Student: The target is a Spo0E-like sporulation regulatory protein from Eubacteriales: MINISLTFDEEMKLYTLIKIELRHCIKEKRSYEKKLKKNEISEEWIKSTEHVMRYLDENIKAYKAIYNKLNKK

The starting binder is a nanobody: QVQLVESGGGVVQPGRSLRLSCAASGFTVSDYLMGWYRQAPGKQRELVAYILDEDGITRYADSVKGRFTISRDNSKNTMYLQMNSLKPEDTAVYYCARWSDTRVGYTYWGQGTQVTVSS

This is the structural model for those sequences.
């Protein structure tokens, strides 16, 4: 367990950074989902695309967890 | 085009209340982290309160906790700051702000509204 103290301004900055990264991951995942549904990804790249989408899901989960911990302090 | 317009400032006696409004255009208030800053004469601008985007969770500087309440009305696309039990040290120009949701974006500011608390 790591314990840190943030100032009011530092806390706001961290929320901003987390929201920016979370929004980026969600947007990228939706872009890949749309391309897969439209068959715009060649057969040879489907598996790697699905791998990237799982990586994005893991990041989304991690960023949401950090965001929630900051809100519950 | 993003625009923020503050209103509701004025001159009041200590212990009284004021409600500031921040009317937003060009974006939806619930989509962005927004808040209030104030700047007293001869001092740096300081963050007073902010409200998180979709969650609506609010945070306050220690100097205003229990006295100030930040809120928003999504139907009017407006953010508010209810200021109760005003003190002379609350005298400042109050600015509403919308923070960027991108790595290279700008923080947008209103023009400010003066709050003066004196006898």
């Amino acid at each position: 367990m790591i314990n840190i103290s943030l100032t009011f301004d530092e806390e706001m900055k961290l929320y901003t950074l987390i929201k920016i990264e979370l929004r980026h991951c969600i947007k990228e995942k939706r872009s890949y989902e749309k391309k897969l549904k439209k068959n715009e990804i060649s057969e040879e790249w489907i598996k790697s695309t699905e791998h990237v989408m799982r990586y994005l899901d893991e990041n989304i989960k991690a960023y949401k967890a950090i965001y929630n911990k900051l809100n519950k302090k | 085009q993003v625009q923020l317009v503050e209103s509701g400032g004025g001159v009041v006696q200590p212990g009284r209340s004021l409600r500031l409004s921040c009317a937003a255009s060009g974006f939806t208030v619930s989509d962005y982290l927004m808040g209030w800053y104030r700047q007293a004469p001869g001092k740096q601008r300081e963050l007073v309160a902010y409200i998180l985007d979709e969650d609506g969770i609010t945070r306050y500087a220690d100097s205003v906790k229990g006295r100030f309440t930040i809120s928003r009305d999504n139907s009017k696309n407006t953010m508010y700051l209810q200021m109760n039990s005003l003190k002379p040290e609350d005298t400042a120009v109050y600015y509403c702000a919308r923070w960027s949701d991108t790595r290279v974006g700008y923080t947008y500011w209103g023009q400010g509204t003066q709050v003066t608390v004196s006898s």

Where do they meet?

Tutor: On a mostly helical site. The nanobody's Leu33, Leu47, Tyr50, Leu52 and Trp99 cover a patch formed by target Phe8, Met12 and Tyr15. Around it, binder Arg59, Asp53, Asp101 and Arg103 form salt bridges with target Glu11, Lys19, Arg23 and Glu21, respectively. Numbering runs sequentially along each chain, without an antibody scheme. Every structure and outcome here is a computed prediction, and none is measured.

Student: What would you expect D31E, D101T and V104P together to do to binding?

Tutor: Probably nothing, so the starting design remains our reference, the best so far. In CDR1, position 31 loses its backbone hydrogen bond to target Arg23. In CDR3, Thr101 still touches that arginine but cannot keep the salt bridge, and Arg103 loses its own. Meanwhile Pro104 and Trp99 gain packing against target Ile20 and Thr16, which may compensate.

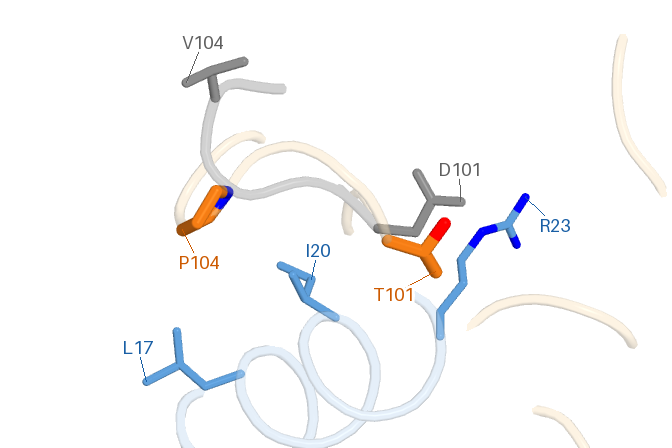
D101T and V104P near target Leu17, Ile20 and Arg23, with old side chains gray, new ones orange and target residues blue. In every panel, a dashed line is a polar contact in that particular model; only those that persist from model to model count as bonds in the text.

Student: Would D55Q with Y106K be a gain or a loss?

Tutor: A predicted gain, and this mutant becomes the reference. The contacts don't explain it. Asp55 in CDR2 hydrogen-bonds to target Tyr67, whereas Gln55 has no steady partner here, and neither residue at CDR3 position 106 has one.

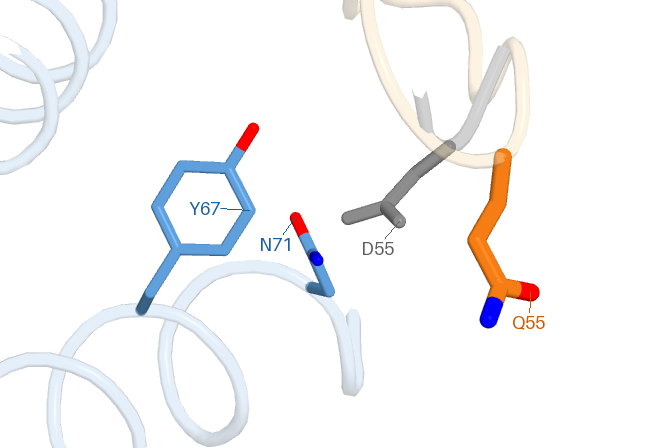
D55Q beside target Tyr67 and Asn71.

Student: Relative to that reference, is the Y50R mutant tighter or looser?

Tutor: Far looser in the prediction, so Tyr50 stays. This CDR2 ring lies against target Phe8, Met12 and Tyr15 and hydrogen-bonds to Glu11. With arginine, the binder cannot be placed reliably. A flexible, charged side chain is plausibly a poor match for such a greasy patch.

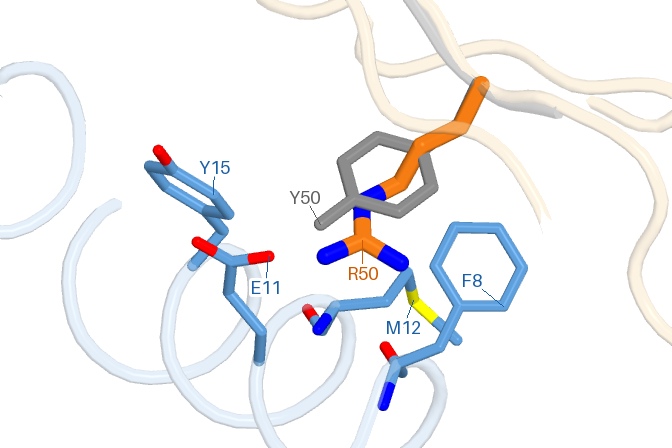
Y50R overlaid on the earlier pose, with target Phe8, Glu11, Met12 and Tyr15.

Student: Do E54D, R59L and T102V make a better or a worse binder?

Tutor: A much worse one, as modelled, with no dependable pose, and all three are dropped. Binder Glu54 and Thr102 only graze the target, while Arg59 in CDR2 pairs with target Glu11 and hydrogen-bonds to Tyr15 and the Leu70 backbone. Leucine's side chain can do none of that, making it the likeliest cause, though this mutant doesn't isolate it.

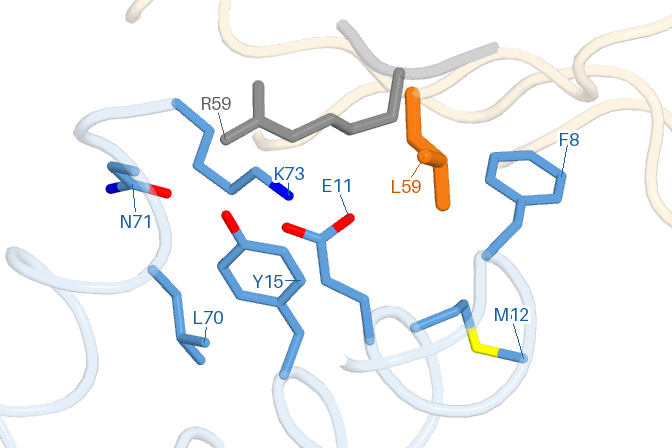
R59L overlaid on the earlier pose, near target Glu11, Tyr15 and Leu70.

Student: Is the R59Y mutant a stronger binder?

Tutor: No, it is predicted to be far weaker and is discarded. This single edit is enough to leave the pose uncertain. Tyrosine can donate a hydrogen bond, but that apparently cannot replace arginine's charge pairing with target Glu11 and its reach to the Leu70 backbone.

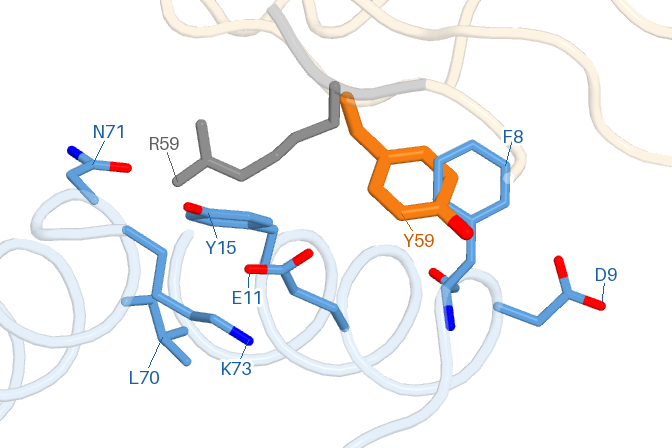
R59Y overlaid on the earlier pose, near target Phe8, Glu11, Tyr15 and Leu70.

Student: What should R59E do to binding strength, if anything?

Tutor: Probably weaken it greatly, so Arg59 stays. No trustworthy pose emerges. Glutamate would put a negative charge beside target Glu11, and it has no side-chain donor to offer the Leu70 backbone.

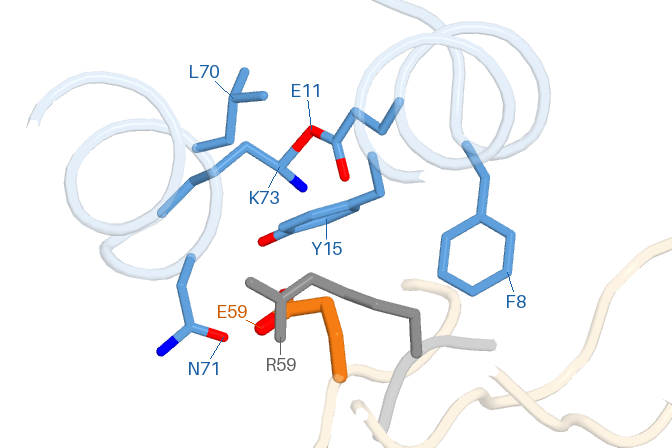
R59E with target Glu11, Tyr15, Leu70 and Lys73.

Student: Would D53Y be a gain or a loss?

Tutor: Neither, by the prediction, and the reference stands. Asp53 in CDR2 has a salt bridge to target Lys19 and a hydrogen bond to Tyr67. Tyrosine gives up both, but still rests against Lys19 and hydrogen-bonds to the backbone of target Tyr15. It looks like an even trade.

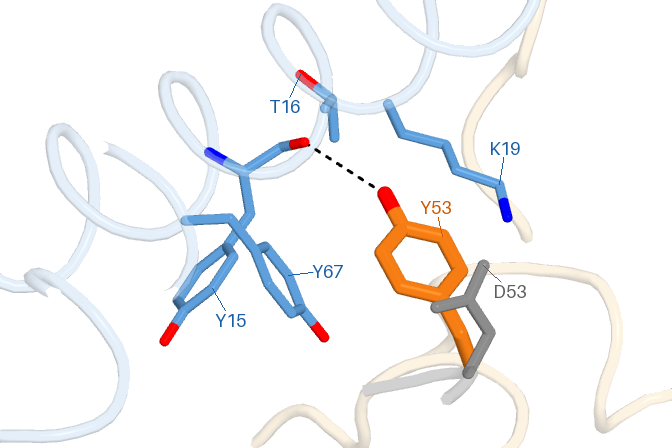
D53Y among target Tyr15, Thr16, Lys19 and Tyr67.

Student: Is the mutant with D31E and Q55S tighter or looser than the reference?

Tutor: Neither; its expected affinity is about the same, and it isn't kept. Ser55 gains a hydrogen bond to target Asn71, and Glu31 a backbone hydrogen bond to Lys19. However, binder Tyr50 loses its packing with target Tyr15, and Arg59 its bond to the Leu70 backbone, so the changes may cancel.

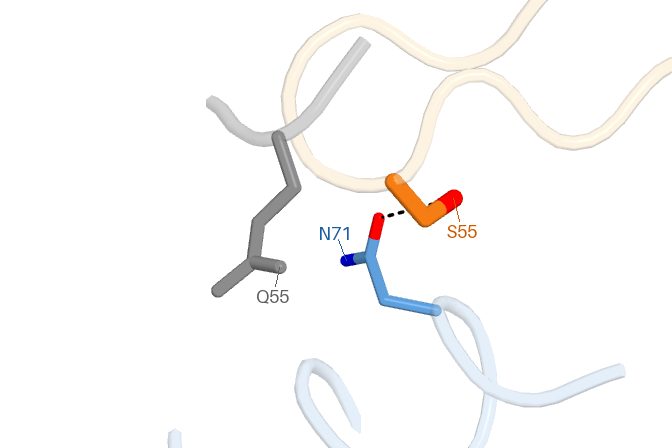
Q55S beside target Asn71.

Student: Does L52V turn this into a better or a worse binder?

Tutor: A better one, as computed, and it becomes the reference. Leu52 in CDR2 touches target Tyr15, while valine touches both Tyr15 and Tyr67. The shorter, branched side chain may fit more comfortably against these rings, and that fit could matter more than the added contact.

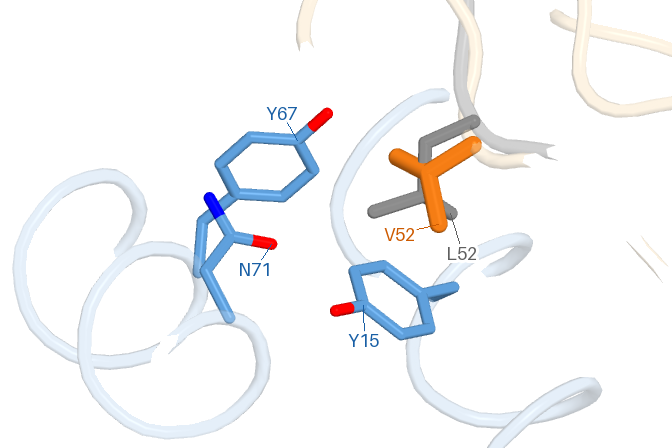
L52V with target Tyr15, Tyr67 and Asn71.

Student: Is the mutant with R59I and R103G stronger?

Tutor: No, it is predicted to be much weaker, without a reliable pose, and neither edit is kept. Binder Arg59 pairs with target Glu11, while Arg103 pairs with Glu21 and leans on Ile20. Both charges vanish together. The earlier edits at 59 suggest that losing this arginine could suffice, so the cost of R103G is unknown.

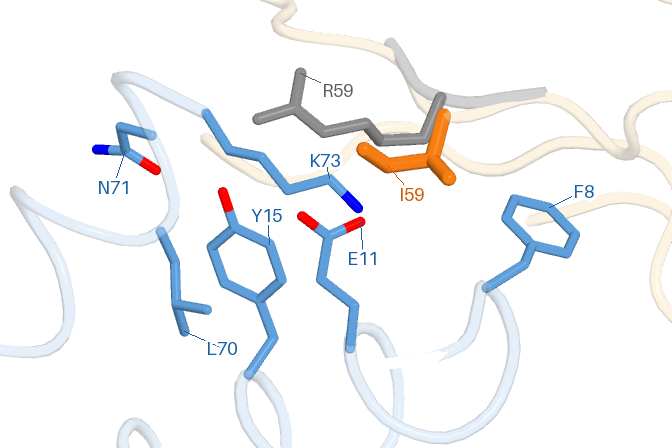
R59I overlaid on the earlier pose, near target Phe8, Glu11 and Leu70.

Student: What would you expect from D53Y, W99S and K106L together?

Tutor: Probably stronger binding, and all three enter the reference. Tyr53 lies against target Lys19 and Tyr67, replacing aspartate's polar bonds. In CDR3, Ser99 gives up tryptophan's contact with target Met12 and only brushes Thr16, while Leu106 has no steady partner. Target Arg23 loses binder Asp101 but gains a salt bridge with Glu54 and a backbone hydrogen bond with Asp31. D53Y alone is neutral in an earlier reference, so no single edit can take the credit.

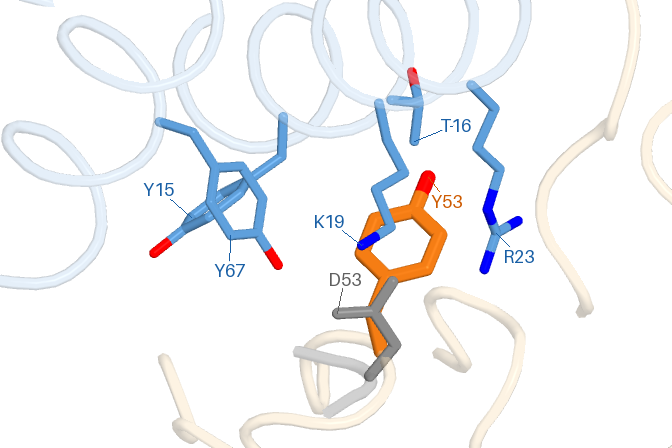
D53Y among target Tyr15, Lys19, Arg23 and Tyr67.

Student: Would Y50W with V52M be a gain or a loss?

Tutor: A predicted loss, so both are dropped. Trp50 still covers target Phe8, Met12 and Tyr15, but lacks tyrosine's hydrogen bond to Glu11. Met52 reaches target Tyr67, which valine no longer touches in this reference. Elsewhere, binder Glu54 loses its bridge to Arg23, and Arg59 its bond to the Leu70 backbone. The added bulk may push these polar partners out of line.

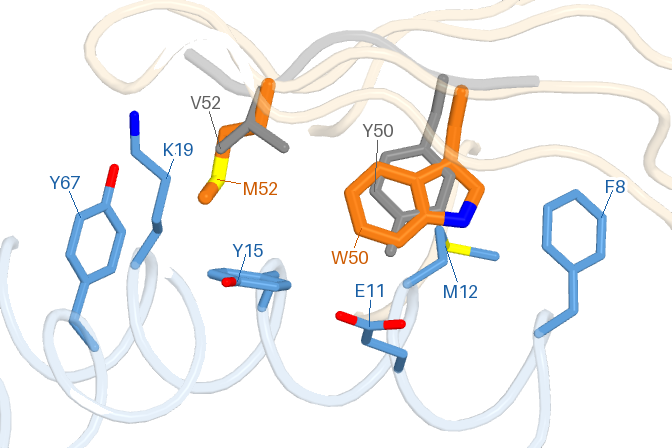
Y50W and V52M with target Phe8, Glu11, Met12, Tyr15 and Tyr67.

Student: Is the V104P mutant tighter or looser?

Tutor: Tighter, as modelled, and it is the new reference. Val104 has no steady contact, whereas proline settles against target Leu17, and neighbouring Gly105 gains a backbone hydrogen bond to target Thr16. Proline restricts the backbone and may hold CDR3 against the helix. The first mutant includes this edit without benefit, so its value seems to depend on the surrounding sequence.

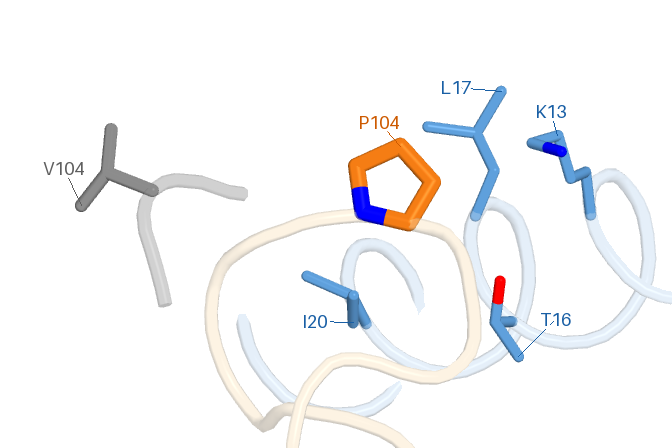
V104P near target Thr16, Leu17 and Ile20, with the old binder overlaid on the new pose.

Student: Does Y53I make a better or a worse binder?

Tutor: A far worse one in the prediction, so Tyr53 stays. Its ring spans target Thr16, Lys19 and Tyr67. Isoleucine holds none of them, and binder Leu33 also loses touch with target Met12. Since aspartate serves here in earlier references, the position seems to need a side chain that engages Lys19 and Tyr67, and being hydrophobic is not enough.

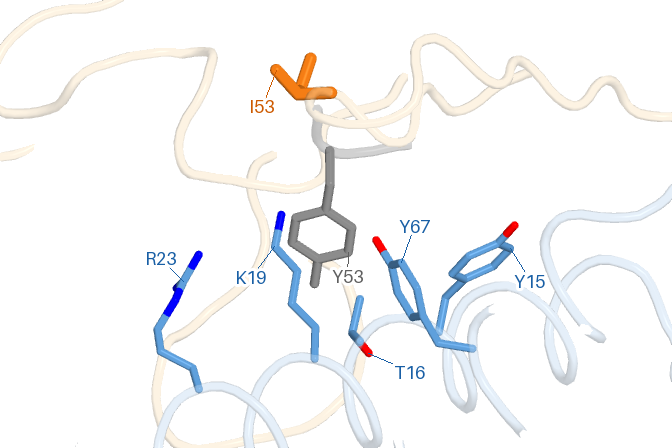
Y53I among target Thr16, Lys19 and Tyr67.

Student: Is the mutant with D31Q and V52M stronger?

Tutor: No, it is expected to be weaker and is set aside. Gln31 keeps the backbone hydrogen bond to target Arg23. Met52 again adds contact with target Tyr67, but binder Tyr50 and Gln55 lose their hydrogen bonds to Glu11 and Tyr67. Crowding by methionine would fit both mutants that carry it, although neither isolates it.

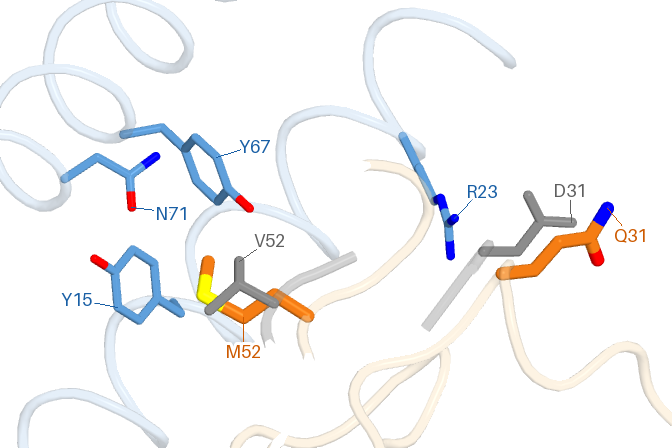
V52M and D31Q with target Tyr15, Arg23 and Tyr67.

Student: What would you expect L33P to do?

Tutor: Probably weaken binding severely, so Leu33 stays. This CDR1 residue nestles against target Met12, Tyr15 and Thr16, and with proline no convincing pose is found. Proline has less reach and no backbone NH, so it may both remove packing and distort the local fold.

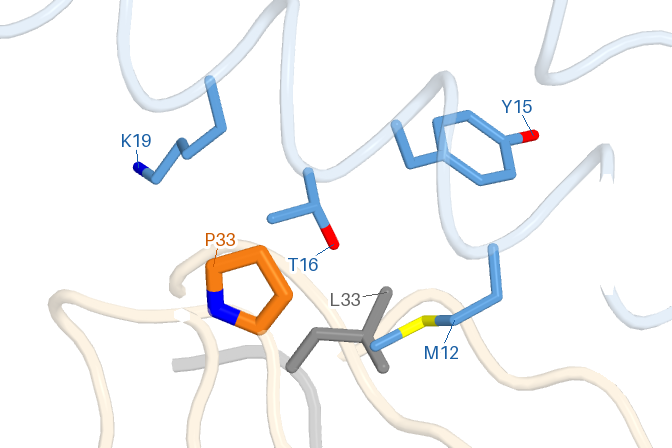
L33P near target Met12, Tyr15 and Thr16.

Student: Which design is best overall?

Tutor: The current reference: QVQLVESGGGVVQPGRSLRLSCAASGFTVSDYLMGWYRQAPGKQRELVAYIVYEQGITRYADSVKGRFTISRDNSKNTMYLQMNSLKPEDTAVYYCARSSDTRPGLTYWGQGTQVTVSS

It differs from the start by L52V, D53Y, D55Q, W99S, V104P and Y106L. It is predicted to bind far better, with moderate confidence in the interface. In this complex, binder Gln55 hydrogen-bonds to target Tyr67 and Leu106 touches Met12, contacts that neither makes when first introduced.

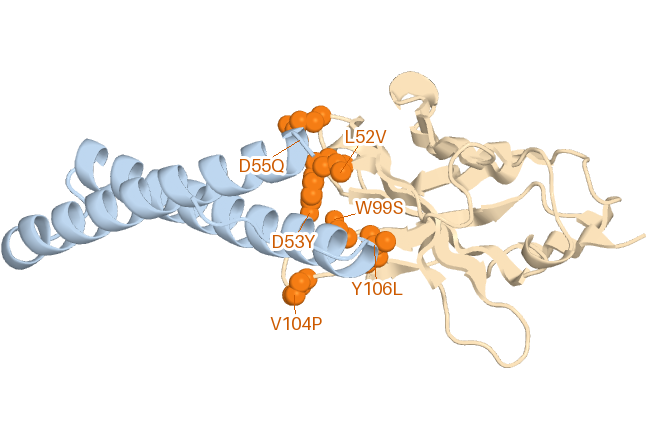
The final complex, with the target pale blue, the binder pale orange and side chains that differ from the start as orange spheres.

Student: What does this target want from a binder?

Tutor: The predictions favor hydrophobic cover over target Phe8, Met12 and Tyr15, supplied by binder Leu33, Leu47 and Tyr50, with a compact valine at 52. They favor polar partners for target Glu11: a hydrogen bond from Tyr50 and a salt bridge from Arg59, which also reaches the target backbone at Leu70 and Lys73. In the final setting, they favor tyrosine at 53 against target Lys19 and Tyr67, and proline at 104 against Leu17, while binder Glu54 pairs with Lys19 and Arg23.

They argue against replacing the binder's Arg59, or placing arginine at 50, proline at 33 or isoleucine at 53. Less certainly, they disfavor extra bulk at 50 and 52, where added packing comes with lost hydrogen bonds.